The target is a carrier domain-containing protein, possibly a single domain of it: MKPLNEAEARSLVEEAIAQVVPDADFTLVGPDDKFRDVLELDSLDFLSLVELLSERAGIRIDEEDYPDLTTLSATTRFLVERTGGGRGA

The starting binder is a nanobody, numbered sequentially rather than by an antibody convention: DVQLVESGGGLVQAGGSLRLSCAASGFTGSPPDMYWGRQAPGKGREWVSGIMGDGSYKAYAKSVKGRFTISRDNAKNTLYLQMNNLKPEDTALYYCARFTGNDNFEFYWGQGTQVTVSS

Predicted structure:
Amino acid sequence: MKPLNEAEARSLVEEAIAQVVPDADFTLVGPDDKFRDVLELDSLDFLSLVELLSERAGIRIDEEDYPDLTTLSATTRFLVERTGGGRGA
Amino acid sequence: DVQLVESGGGLVQAGGSLRLSCAASGFTGSPPDMYWGRQAPGKGREWVSGIMGDGSYKAYAKSVKGRFTISRDNAKNTLYLQMNNLKPEDTALYYCARFTGNDNFEFYWGQGTQVTVSS
Repeated sequence: MKPLNEAEARSLVEEAIAQVVPDADFTLVGPDDKFRDVLELDSLDFLSLVELLSERAGIRIDEEDYPDLTTLSATTRFLVERTGGGRGA
Repeated sequence: DVQLVESGGGLVQAGGSLRLSCAASGFTGSPPDMYWGRQAPGKGREWVSGIMGDGSYKAYAKSVKGRFTISRDNAKNTLYLQMNNLKPEDTALYYCARFTGNDNFEFYWGQGTQVTVSS
């Protein structure tokens, strides 16, 4: 896929979560809150979210990456880095 | 303690089918949500499919959707993965897992069963 900046990555994350949890209220979720707990995602919801992020960002996401996908800010940073954030890589 | 024992792996030609089984024991209470994951050589472990404890909801990774079917028999505490139209890229060690429910998404994994798909 294409490299994402922070704003694009955050929008992608929020849109993906909203598709998995249509009633998500992001006013309840601070950027460093564990969104899976706040929004009460079950394990299948989380795995569906992983699939959406992987598909829409064009990246592979493995189990070892899941700890990076706990807060909105961490998930956003993960997508920026994986889609091309490391200039001079 | 919880035990997960996978079986049913093997060598199969592309286009072929295999059915994996996972015998689960040692958990108490309601049947837990269960999952299949896989790890190809040189790669991390990725999820493949999951099923809710009562079987009411199933989810699949895009790479296997339409080809793999997850199911369970709660009377036998057994999880299944029917794999059809296998491709060389499906070659991996396949693991059965249960989700522990904590915020780090810890899984309790089995030992794995090898699936090798030759072209």

The site combines hydrophobic helical residues (Leu44, Phe46, Leu47, Tyr66) with polar and charged ones, including helical Ser43 and Glu63 and loop residue Arg60. Initially, binder Tyr35 hydrogen-bonds to target Ser43 and rests against both leucines, while framework Arg45 and Glu46 pair with target Glu63 and Arg60. All structures and effects described here are computed; none is measured. Each candidate is built from, and compared with, the best design so far, the incumbent.

The first candidate has asparagine in place of both Tyr35 (CDR1) and Phe99 (CDR3), and is far inferior by the score. Both rings previously covered target Ser43. Losing that aromatic surface may be costly, but no reliable binding arrangement emerges to show why.

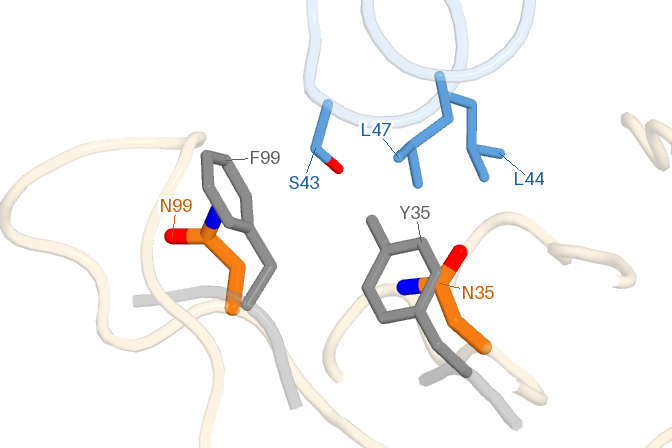
Asparagine in place of Tyr35 and Phe99, near target Ser43, Leu44 and Leu47, with old side chains gray, new ones orange and target residues blue. Only one of the repeated predictions is pictured each time, with dashes for its possible hydrogen bonds; the text goes by what most predictions agree on, which may be fewer bonds.

With histidine in place of Tyr57 (CDR2) and threonine in place of Phe107 (CDR3), predicted affinity is higher, and both edits are kept. Position 57 loses most of its contact with target Leu44, and position 107 leaves target Tyr66. Meanwhile, binder Tyr35 trades its Ser43 hydrogen bond and leucine packing for a bond to target Glu63, as framework Tyr95 gains one too. Better coordination of this carboxylate may outweigh the lost packing.

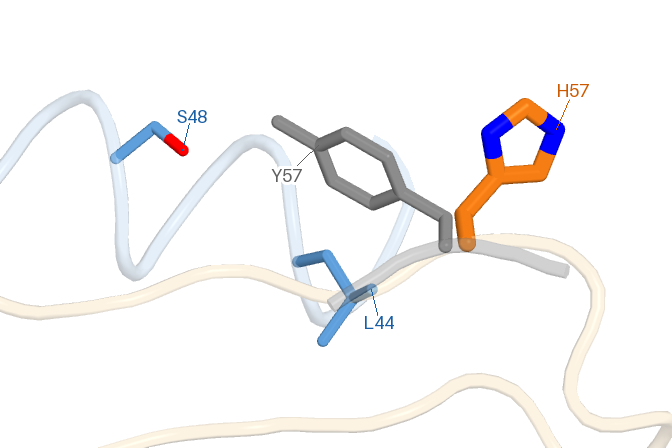
Histidine in place of Tyr57, with target Leu44 and Ser48.

Tyrosine in place of both Gly50 and Lys58 (CDR2), with tryptophan in place of Asn104 (CDR3), underperforms in silico. The original residues only graze the target, the CDR2 pair at Leu44. The added rings may not fit, although the modelled complex is too uncertain to tell.

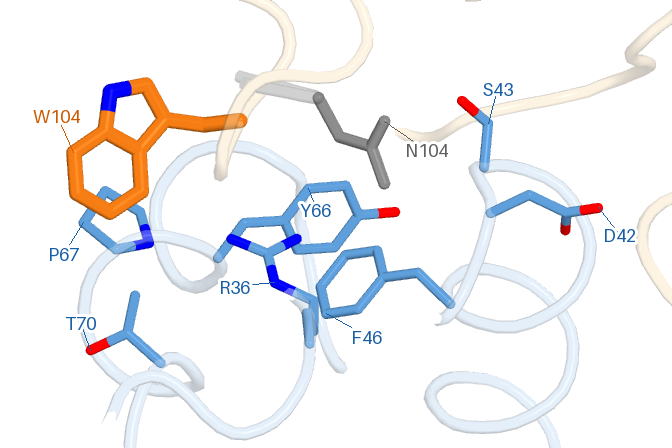
Tryptophan in place of Asn104, with target residues including Arg36, Phe46 and Tyr66.

Phenylalanine in place of Gly50 and glutamate in place of Asn104 are predicted to destabilize the complex greatly. No dependable structure results. Glycine has no side chain, so a ring here could crowd target Leu44, but the new charge may also contribute.

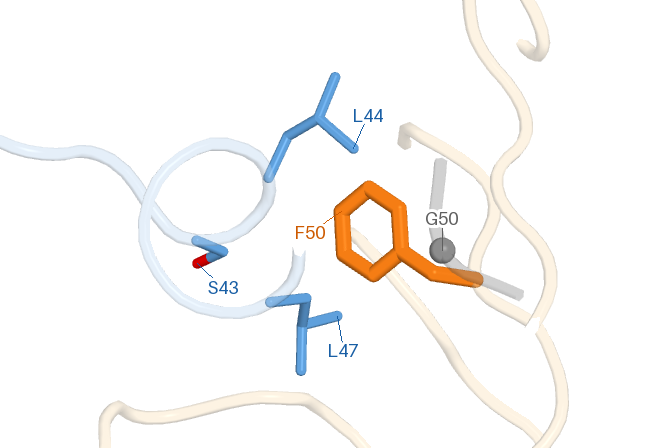
Phenylalanine in place of Gly50, with target Ser43, Leu44 and Leu47.

Arginine in place of His57 and proline in place of Phe99 leave predicted affinity about level, and the incumbent stands. Arginine forms salt bridges with target Asp42 and Asp45 and lies along Leu44. Proline retains contact with target Ser43 but loses Leu47, so a gain and a loss may cancel.

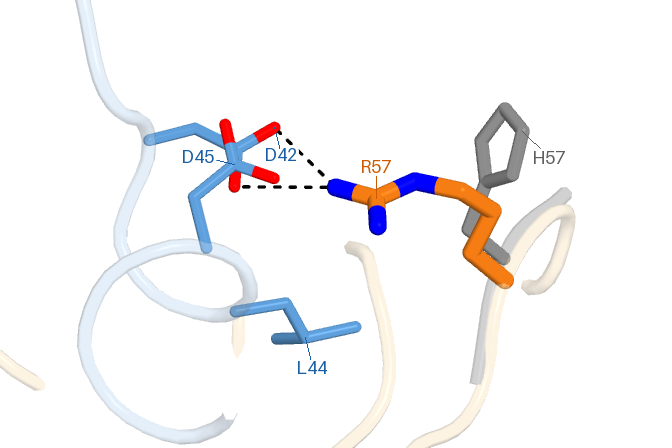
Arginine in place of His57, with target Asp42, Leu44 and Asp45.

With leucine in place of Lys58 and tryptophan in place of Ala59, both in CDR2, the modelled interaction gets weaker. Leucine adds little contact, whereas tryptophan covers target Leu44 and Leu47 and hydrogen-bonds to Ser48. However, binder Tyr35 abandons target Glu63 for its original partners, and framework Lys43 stops packing against target Arg60. The local gain may not repay these changes elsewhere.

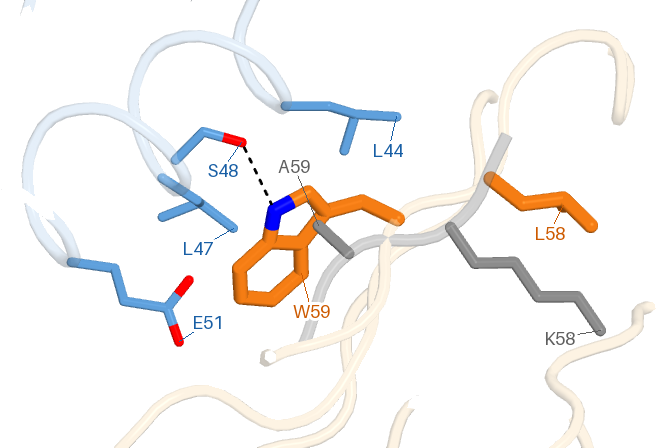
Tryptophan in place of Ala59 and leucine in place of Lys58, with target Leu44, Leu47, Ser48 and Glu51.

A candidate carrying lysine in place of Tyr35, tyrosine in place of Gly50 and glutamine in place of Asp103 (CDR3) underperforms severely in silico. Lysine could in principle pair with target Glu63, but it lacks the ring that packed there. Without a credible placement of the binder, the cause stays unresolved.

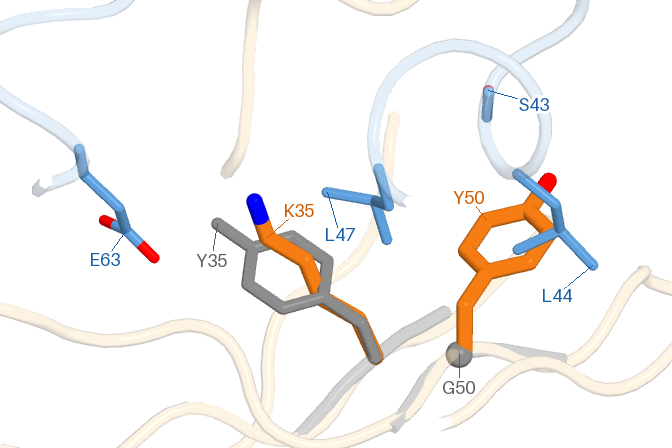
Tyrosine in place of Gly50 and lysine in place of Tyr35, overlaid on the earlier pose, with target Ser43, Leu44, Leu47 and Glu63.

Threonine in place of Gly50 and tyrosine in place of Phe105 (CDR3) give much lower predicted affinity. Phe105 sat against target Phe46, Tyr66 and Pro67, a largely nonpolar patch where a hydroxyl might be hard to bury. Branching at position 50 is equally suspect, and the new contacts cannot be established.

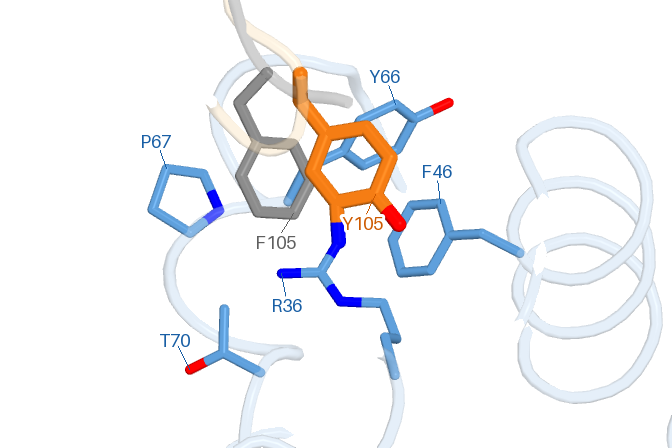
Tyrosine in place of Phe105, with target residues including Phe46, Tyr66 and Pro67.

Arginine in place of His57, now with threonine in place of Lys58, outperforms the incumbent in silico and succeeds it. Arginine again bridges target Asp42 and Asp45 while lying against Leu44; threonine, like the lysine, scarcely reaches that leucine. A long side chain with a positive tip plausibly suits a leucine flanked by acids, although the threonine's share is not isolated.

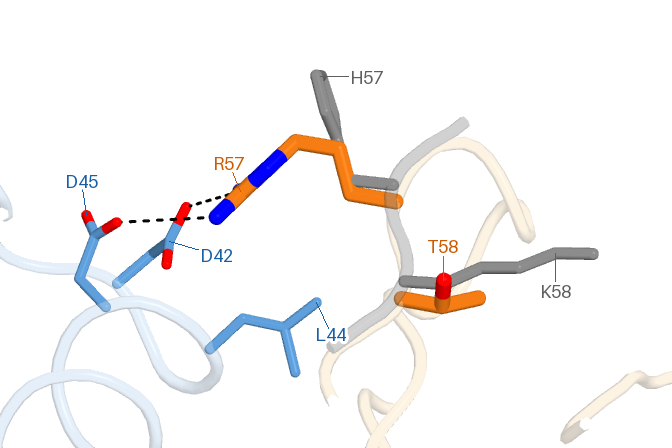
Arginine in place of His57 and threonine in place of Lys58, with target Asp42, Leu44 and Asp45.

Tryptophan in place of Arg57 and leucine in place of Phe99 make the modelled interaction much weaker. Tryptophan cannot form the aspartate salt bridges, and leucine may cover target Ser43 and Leu47 less well than the ring. Both explanations rest on the old contacts, since the new geometry is unreliable.

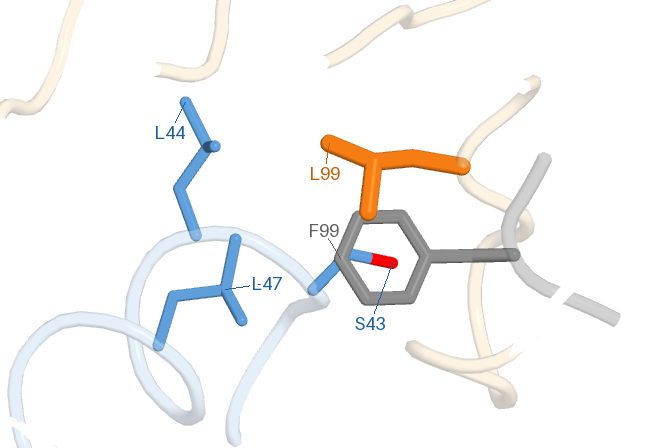
Leucine in place of Phe99, with target Ser43, Leu44 and Leu47.

The candidate with lysine in place of Arg57 and proline in place of Ala59 is inferior by the score. Both salt bridges and the packing against target Leu44 survive, but binder Asp33, in CDR1, loses its hydrogen bond and packing with target Ser43. Proline may strain the backbone, or lysine may hold the acids differently; retaining the charge does not ensure the same outcome.

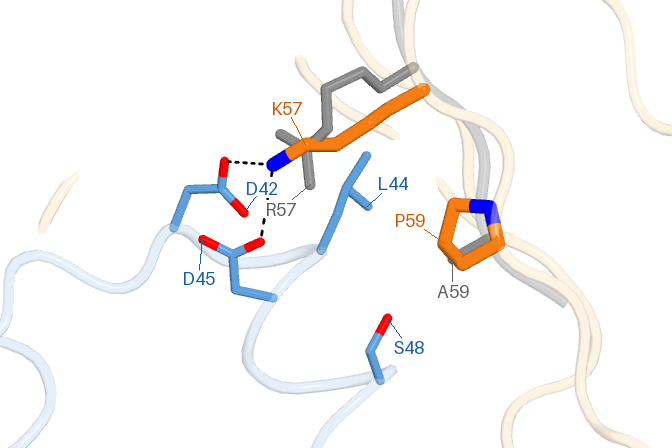
Lysine in place of Arg57 and proline in place of Ala59, with target Asp42, Leu44, Asp45 and Ser48.

Alanine in place of Gly50, aspartate in place of Gly101 (CDR3) and glutamate in place of Asn104 are roughly neutral by the score and are not kept. The new methyl group meets target Leu44, while neither acid finds a lasting partner. Binder Glu46 and Met52 lose packing against target Arg60 and Asp42, respectively. Position 50 apparently has room for a very small side chain.

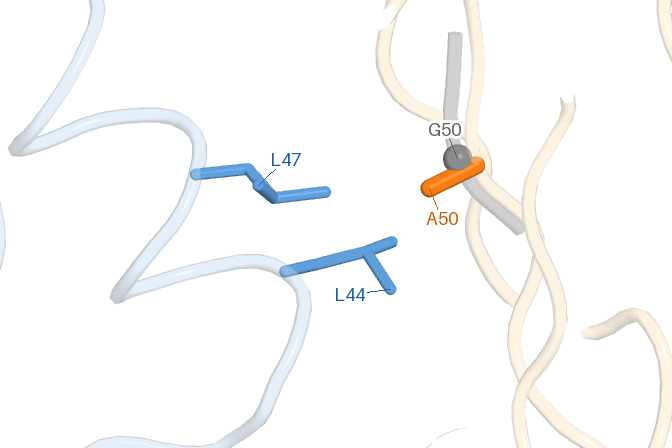
Alanine in place of Gly50, with target Leu44 and Leu47.

Arginine in place of Tyr35 and methionine in place of Arg57 lower predicted affinity sharply. Arg35 forms a salt bridge with target Glu63, but methionine gives up both aspartates and hardly reaches Leu44, and the binder shifts on the target. The new ion pair seems insufficient compensation.

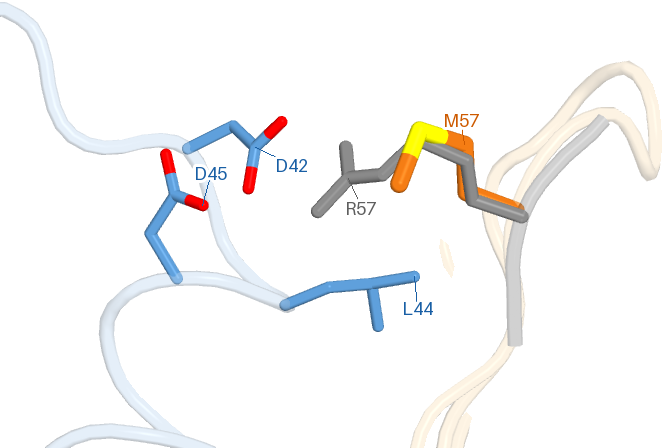
Methionine in place of Arg57, with target Asp42, Leu44 and Asp45.

With methionine in place of Gly50 and tryptophan in place of Phe99, the candidate is far inferior by the score. Both new side chains contact target Ser43 and Leu47, and tryptophan adds Phe46. These contacts do not explain the loss, though two enlarged residues might compete for the same space.

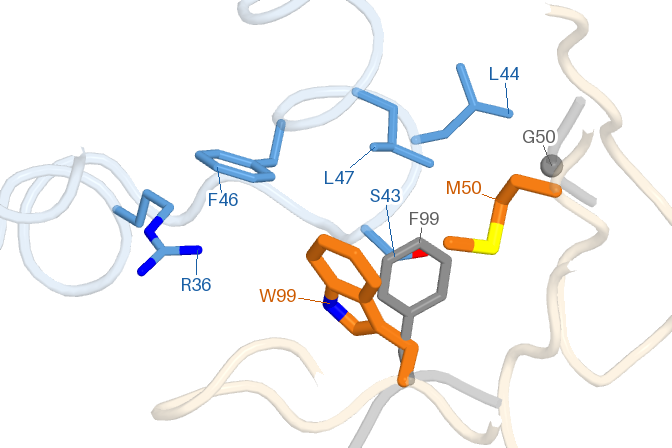
Tryptophan in place of Phe99 and methionine in place of Gly50, with target residues including Ser43, Phe46 and Leu47.

Together, arginine in place of Gly50, isoleucine in place of Arg57 and tyrosine in place of Phe105 are predicted to destabilize the complex severely. The edits add bulk near target Leu44, remove the aspartates' partner and alter the ring beside target Pro67. Any could be responsible, as the binder cannot be placed with confidence.

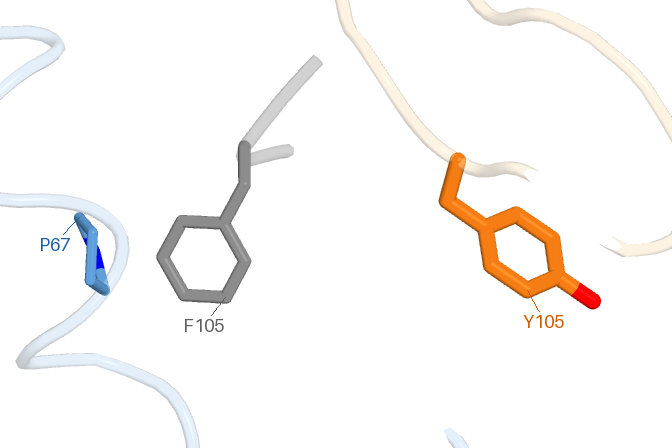
Tyrosine in place of Phe105, overlaid on the earlier pose, with target Pro67.

In CDR3, arginine in place of Asn102 and leucine in place of Asn104 leave the modelled interaction essentially unchanged, so the incumbent remains. Leucine gains nonpolar contact with target Phe46 and Tyr66. Position 102 keeps its backbone hydrogen bond to target Arg36 but loses packing there and a bond to Asp37, perhaps offsetting that gain.

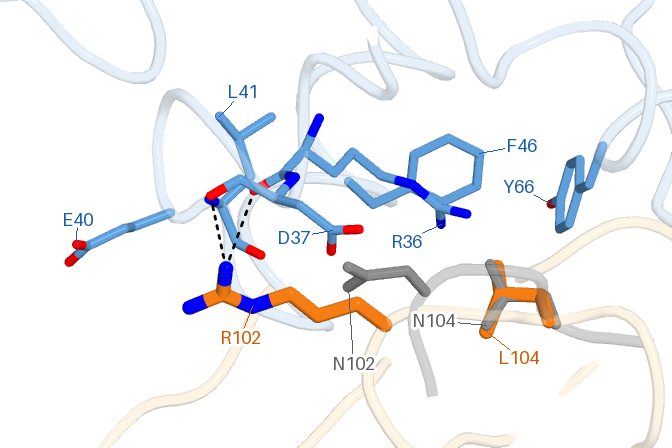
Arginine in place of Asn102 and leucine in place of Asn104, with target residues including Arg36, Asp37, Phe46 and Tyr66.

Valine in place of both Thr100 and Phe105, with arginine in place of Asn102, all in CDR3, is predicted to stabilize the complex, and these edits are kept. Neither Val100 nor Arg102 engages the target consistently. Val105 reaches target Tyr66, Pro67 and Thr70, where the incumbent's phenylalanine met only Pro67. Binder Phe99 gains target Phe46 and Tyr66, and binder Tyr35 regains Leu47. The smaller residue at 105 may let the loop settle closer, but credit belongs to the edits jointly.

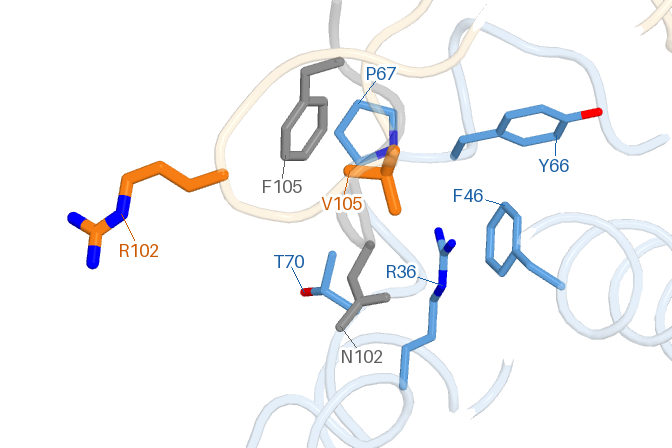
Valine in place of Phe105 and arginine in place of Asn102, with the old binder overlaid on the new pose, near target Arg36, Phe46, Tyr66, Pro67 and Thr70.

This candidate is the best overall, far superior to the start by the score and with a confidently predicted interface: DVQLVESGGGLVQAGGSLRLSCAASGFTGSPPDMYWGRQAPGKGREWVSGIMGDGSRTAYAKSVKGRFTISRDNAKNTLYLQMNNLKPEDTALYYCARFVGRDNVETYWGQGTQVTVSS

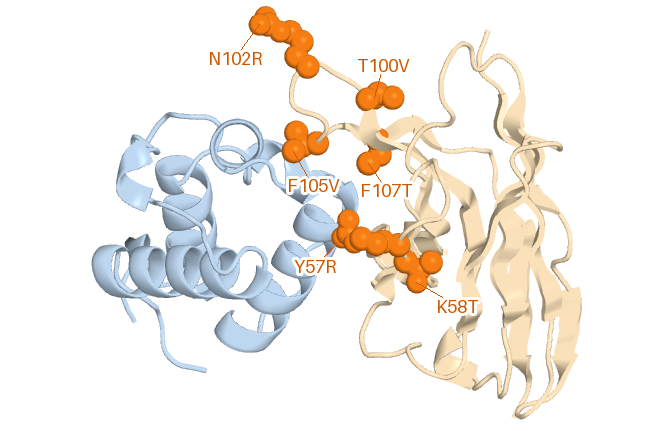
The whole final complex, with the target pale blue, the binder pale orange and side chains that differ from the start as orange spheres.

The design carries Arg57, Thr58, Val100, Arg102, Val105 and Thr107 as its edits. For this target, the predictions favor hydrophobic cover combined with partners for the charged residues. Binder position 57 is best served by a long, positive side chain spanning target Asp42, Leu44 and Asp45. Target Glu63 takes hydrogen bonds from binder Tyr35, Tyr95 and Thr107 and a salt bridge from Arg45, while framework Glu46 and Lys62 pair with target Arg60 and Glu55. Binder Asp33 holds target Ser43. Aromatic binder residues Tyr35, Trp47 and Phe99 cover target Leu47, and a compact nonpolar residue at 105 fits against target Tyr66 and Pro67.

The predictions disfavor anything larger than alanine at binder position 50, replacing Tyr35 or Phe99, exchanging Arg57 for an uncharged residue, and tyrosine at 105. Each caution comes from combined edits, but together they favor preserving the polar network over adding bulk merely to gain contacts.